# Design review: a nanobody against a Streptomyces ferredoxin

A histidine stands out on the helical face of this Streptomyces ferredoxin, offering a ring that can both take a hydrogen bond and lie against other side chains. The site also includes a phenylalanine, a tyrosine and several arginines. All structures and effects on binding here are computed estimates, and none has been measured.

Target sequence: MTNGTVAAPTPAAPAALPGLTAAVREVLRLPTRDTVTDSQARGADCVWCGRGALNAETAVDLGEQHDETGTGWFPRACLKCAADRAHKGLFAHTPACEQCVDEAVLCPVGRALYRLVREGRRA

Starting nanobody: QVQLQESGGGLVQAGGSLRLSCAVSGITSVPDLMYWYRQAPGKQRELVAIISSSGFIGYADSAKGRFTISRDNTKNTVYLQMDNLKPEDTAVYYCNAILDFESYWGQGTQVTVSS

Residues are numbered sequentially along each chain, without an antibody numbering scheme. Substitutions are always in the binder, and each variant is made from and compared with the current lead, initially the starting nanobody.

## CDR2 and the target's H87 helix

F56N replaces a CDR2 ring that rests on the target's H87 and K88. Predicted binding is weaker. The asparagine still touches H87 and hydrogen-bonds to target D84, but the binder's S52 loses its hold on H87. A small amide probably cannot replace the ring's broad surface.

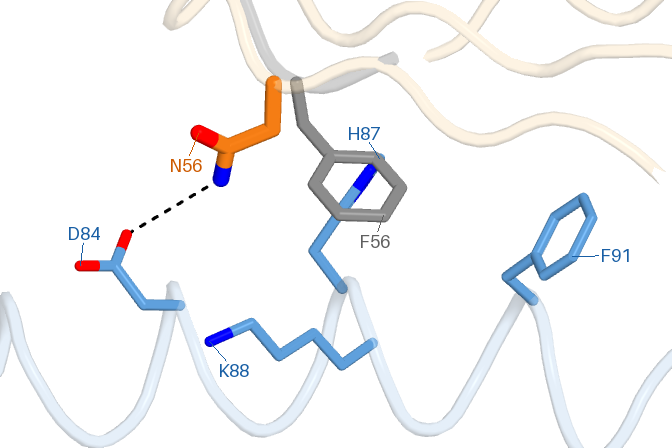
F56N beside target D84, H87, K88 and F91, with the old side chain gray, the new one orange and target residues blue. The close-ups each come from a single predicted structure, whose polar contacts are dashed; the description keeps to bonds found in a majority of the models.

I50N changes a CDR2 isoleucine that lies against target F91. Predicted affinity is higher, and this variant becomes the current lead. The asparagine keeps the F91 contact and hydrogen-bonds to target H87, a bond the binder's S52 gives up. A short amide seems to suit a spot between a polar ring and a nonpolar one. Elsewhere, binder L33 reaches target V117, and binder R45 forms a salt bridge with target D102.

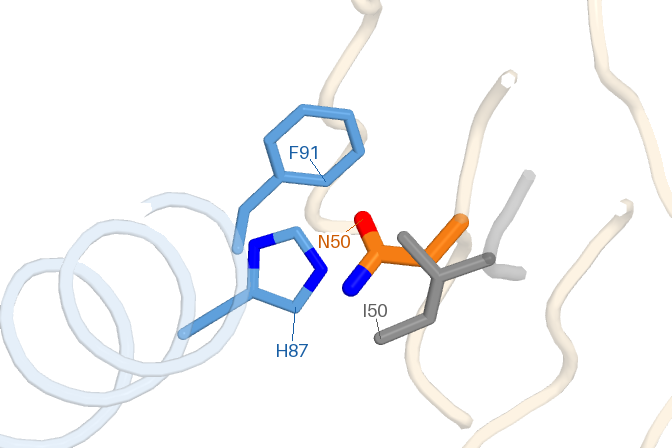
I50N with target H87 and F91.

I57T alters a residue that only grazes target H87. The prediction is essentially unchanged, so the current lead stays. Threonine is just as peripheral, which probably explains the tolerance.

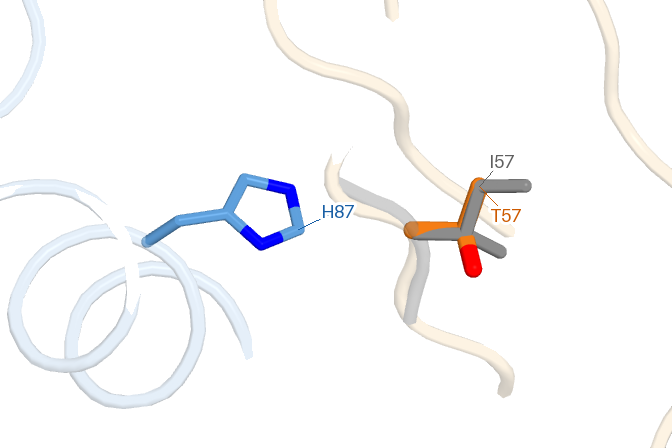
I57T with target H87.

N50I+F56L removes both the amide bonded to target H87 and the ring that now covers target A83, D84 and H87, with a backbone hydrogen bond to H87. The pair scores far below the current lead. I50 touches only F91, while L56 meets H87 and F91 but misses A83 and D84. Both hydrogen bonds to H87 disappear, so each substitution may contribute.

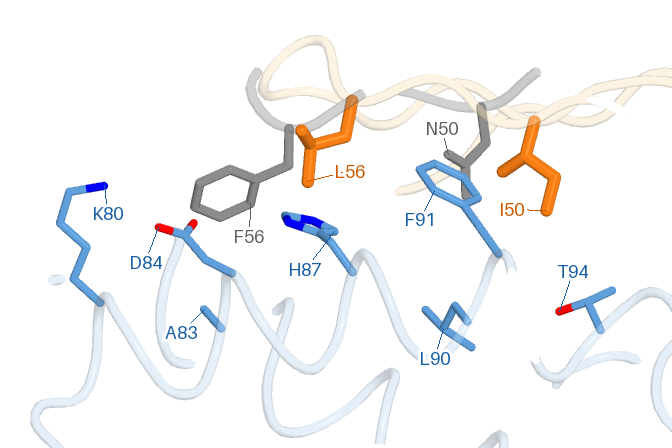
N50I+F56L among target K80, A83, D84, H87, L90, F91 and T94.

N50Q lengthens the side chain that touches target H87 and F91 by one carbon. It comes out behind in the prediction. Glutamine retains F91 but loses H87, suggesting that the amide helps only when held at the right distance.

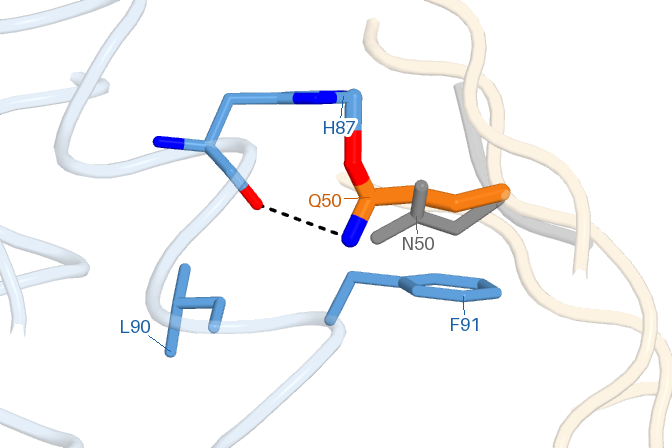
N50Q with target H87, L90 and F91.

## CDR1 and its neighbouring loops

L33D puts a carboxylate in place of a CDR1 leucine nestled against target Y114 and V117. It is predicted to be severely damaging, and the nanobody can no longer be placed reliably. Burying a charge against these largely nonpolar side chains is a likely cause.

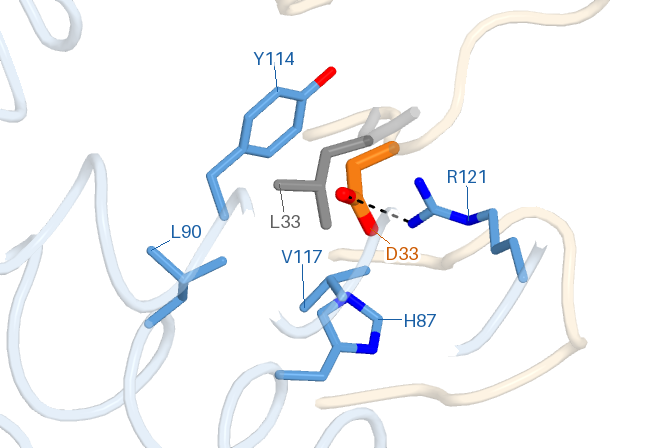
L33D among target H87, L90, Y114, V117 and R121.

D32F+F101L changes CDR1 and CDR3 together. Binder D32 hydrogen-bonds to target Y114 and forms salt bridges with R118 and R121, while binder F101 contacts target V105, R111, Y114 and R115. Predicted binding is much weaker, with no dependable pose. Losing the charge and shrinking the ring could both matter, and this variant cannot separate them.

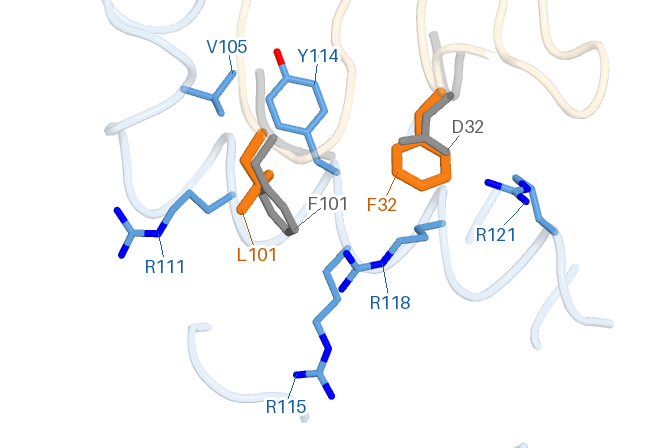
D32F+F101L with target V105, R111, Y114, R115, R118 and R121.

S52N+F56D replaces a serine that lightly brushes target H87 and V117, along with the ring over A83, D84 and H87. Predicted affinity is far lower. N52 gains a hydrogen bond to H87, but D56 brings a negative charge close to target D84, and binder D32 loses its salt bridge to R118. Repulsion and lost ring contact plausibly outweigh the new bond.

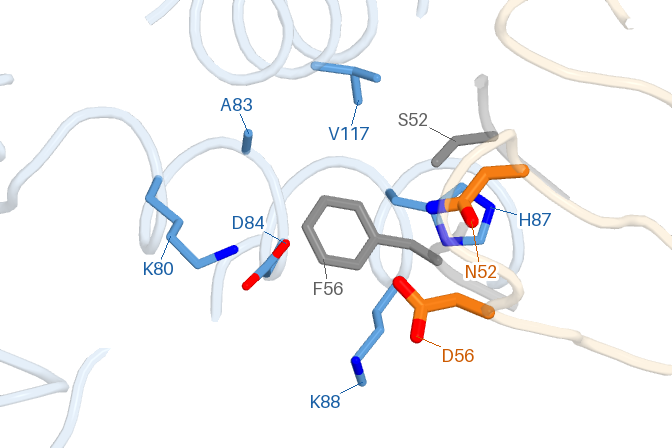
S52N+F56D near target K80, A83, D84, H87, K88 and V117.

L33P+G58R exchanges the leucine on target Y114 and V117 and a glycine at the fringe of H87 and F91. The variant falls far behind in the prediction and has no trustworthy placement. Proline may distort CDR1, or arginine may crowd the space that glycine leaves open.

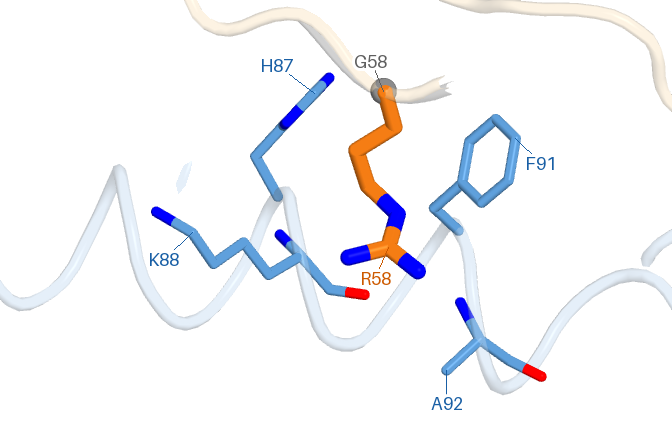
G58R near target H87, K88, F91 and A92, with the variant laid onto the earlier design's pose.

D32Q swaps the aspartate that engages target Y114, R118 and R121 for a neutral amide. On its own, it makes predicted binding much weaker. Glutamine still touches Y114 and R121, but the salt bridges vanish, as do the hydrogen bonds from binder positions 32 and 101 to Y114. Polarity without negative charge appears insufficient here.

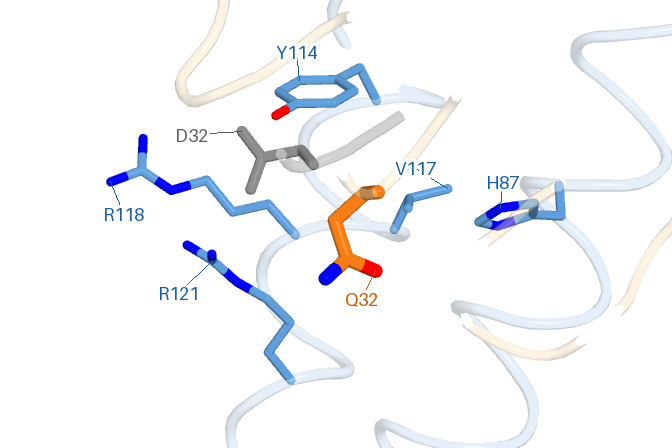
D32Q with target H87, Y114, V117, R118 and R121.

D32F+I51A replaces that arginine-paired aspartate and trims an isoleucine in marginal contact with target H87. It scores far below the current lead, and its pose is uncertain. Given D32Q, the missing charge could be explanation enough, although I51A is not tested alone.

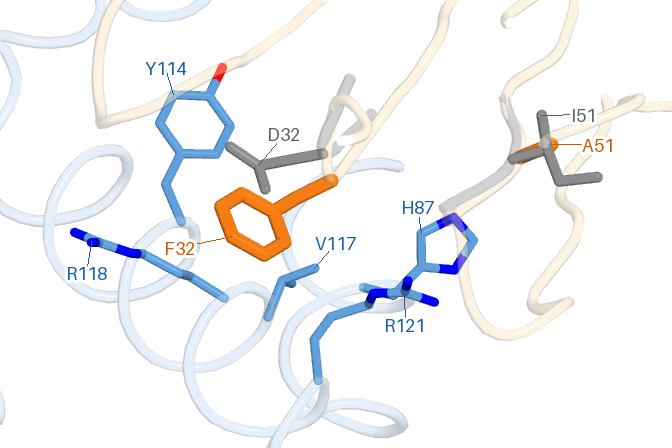
D32F+I51A with target H87, Y114, V117, R118 and R121.

D32I sets a branched hydrocarbon where the aspartate meets target Y114, R118 and R121. Predicted affinity drops sharply, and no convincing complex emerges. Isoleucine can offer the arginines neither a charge nor a side-chain hydrogen bond, which probably accounts for the loss.

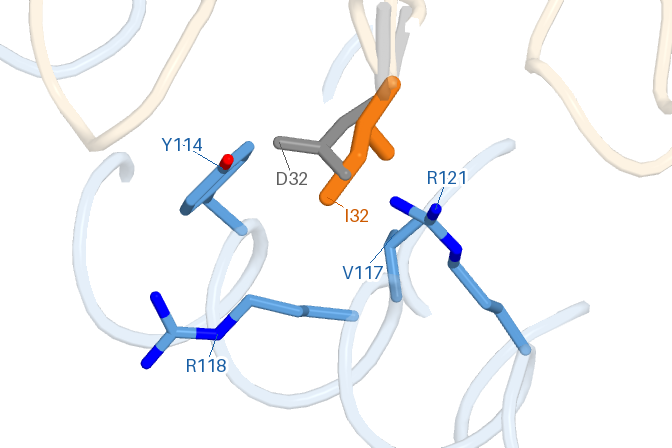
D32I with target Y114, V117, R118 and R121.

## The far side of CDR2

I57E introduces an acid at a position that skims target H87. It is predicted to be tolerated, with no clear gain, and is not kept. Glutamate makes as little contact as isoleucine or threonine, suggesting that this side chain has little role in the interface.

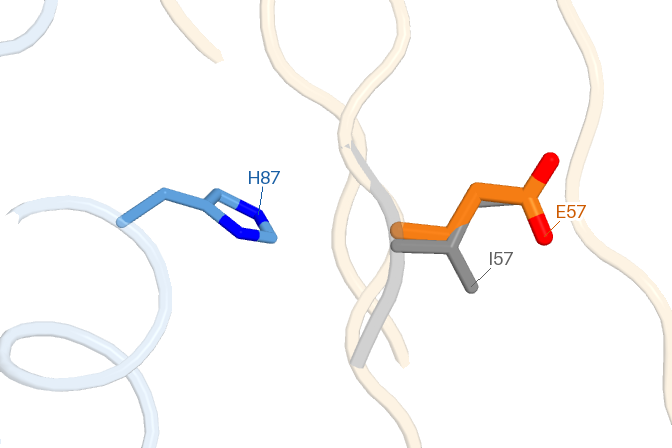
I57E with target H87.

F56Y+G58N adds a hydroxyl to the ring on target A83, D84 and H87, and a side chain to the glycine near H87 and F91. The combination is predicted to be highly damaging, leaving the binding pose unresolved. Either addition might cause crowding. Both variants that replace G58 fare badly, but neither isolates it.

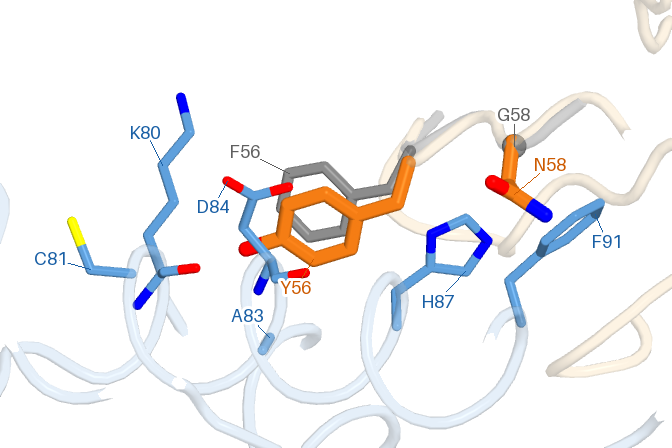
F56Y+G58N near target K80, C81, A83, D84, H87 and F91, with the variant laid onto the earlier design's pose.

Y59S removes a ring that has only glancing contact with target F91. Predicted binding is about the same, and the current lead stands. Serine also stays at the margin, so the ring seems dispensable.

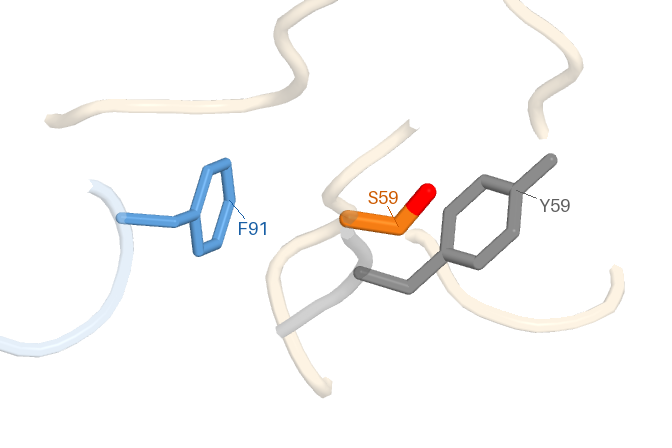
Y59S with target F91.

## Across CDR1, CDR2 and CDR3

L33V+Y59L shortens the leucine against target Y114 and V117 and replaces the tyrosine at the edge of F91. The pair comes out ahead in the prediction and becomes the current lead, retaining N50. V33 keeps Y114 but releases V117, and L59 remains peripheral. Binder Y35 now hydrogen-bonds to Y114 and touches T94, while the backbone of binder V30 bonds to R121. Binder D32 and D100 lose their hydrogen bonds to Y114. A smaller, still nonpolar residue at 33 may let the loops settle differently, but neither substitution can be credited alone.

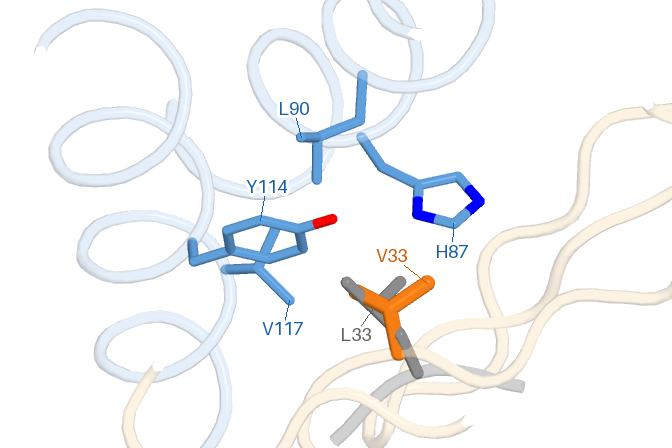
L33V with target H87, L90, Y114 and V117.

D32W+F56K replaces the aspartate still paired with target R118 and R121, and the ring over A83, D84 and H87. Predicted binding is far weaker, and the nanobody has no reliable position. Lysine could in principle pair with D84, but losing both the acid and the ring probably overwhelms any such benefit.

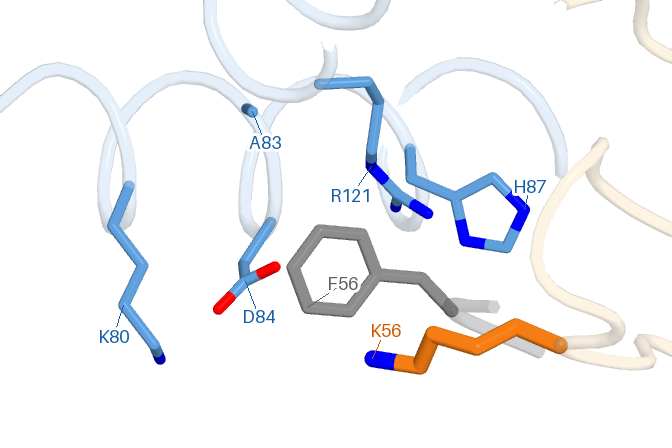
F56K among target K80, A83, D84, H87 and R121.

N50I+I98V takes away the amide at target H87 and F91 and shortens a CDR3 isoleucine resting on Y114. It scores below the current lead. V98 keeps Y114, whereas I50 retains only F91. Binder S52 resumes its hydrogen bond to H87, and binder F56 shifts from A83 and D84 toward K88. This resembles the starting arrangement and points to position 50, though I98V may contribute.

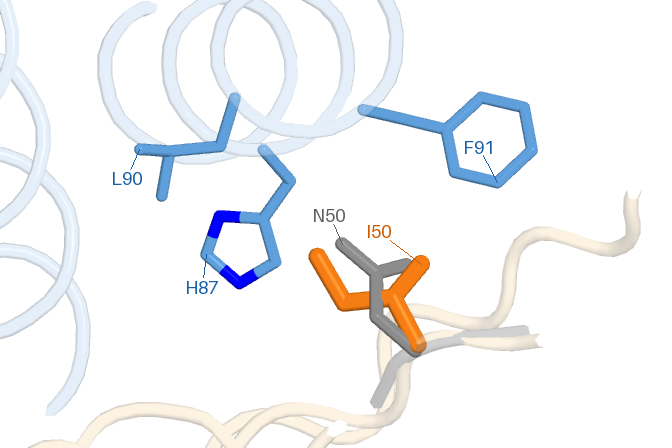
N50I with target H87, L90 and F91.

D32G+S54Q deletes the side chain bridging target R118 and R121 and enlarges a serine that just reaches G120 and R121. Predicted affinity is much lower, with no credible pose. The result fits the other replacements of D32, so it says little about S54Q.

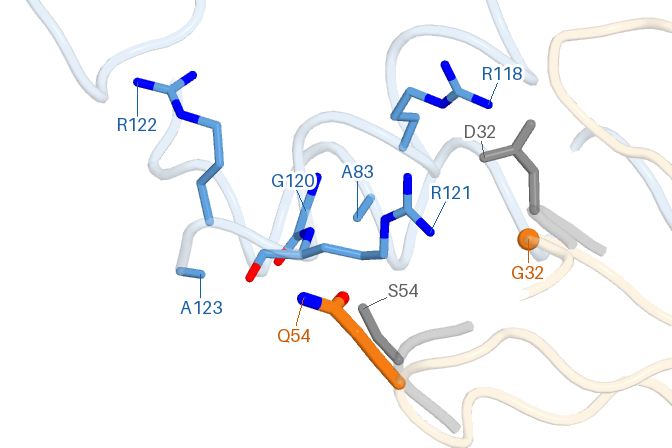
D32G+S54Q near target A83, R118, G120, R121, R122 and A123, with the variant laid onto the earlier design's pose.

## The whole interface

The best design overall carries L33V+I50N+Y59L. Its predicted binding is much stronger than that of the starting nanobody, and its modelled interface is moderately confident.

Final nanobody: QVQLQESGGGLVQAGGSLRLSCAVSGITSVPDVMYWYRQAPGKQRELVANISSSGFIGLADSAKGRFTISRDNTKNTVYLQMDNLKPEDTAVYYCNAILDFESYWGQGTQVTVSS

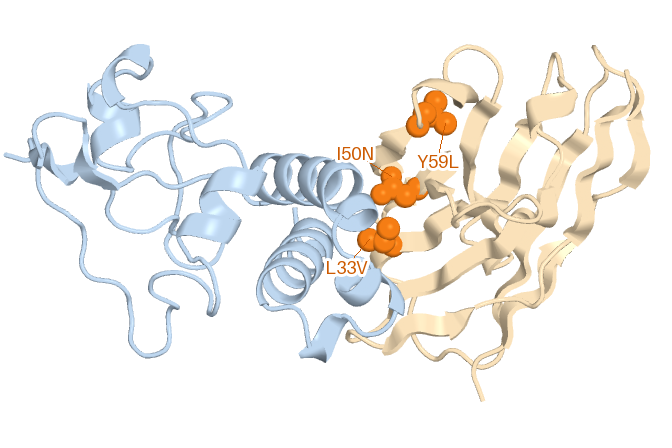
The final complex, with the target pale blue, the binder pale orange and side chains that differ from the start shown as orange spheres.

The predictions favor a negative charge at binder position 32, facing target R118 and R121. Every variant that removes this aspartate falls far behind. At target H87 and F91, they favor asparagine at binder position 50 over isoleucine or the longer glutamine. They also favor phenylalanine at 56, covering target A83, D84 and H87, though only its change to asparagine is tested alone.

Against target Y114, binder position 33 appears to want a modest nonpolar side chain, with valine present in the best design. Binder Y35, I98 and F101 also surround that tyrosine. Binder D100 pairs with target R118, and framework R45 with target E98 and D102, but the individual worth of these contacts is untested. Binder positions 57 and 59 look like the freest places to vary.

The predictions argue against neutralizing position 32, placing an acid at 33, or giving up the ring at 56. On weaker evidence from paired substitutions, they also discourage an acid facing target D84, proline at 33, and adding a side chain at binder G58.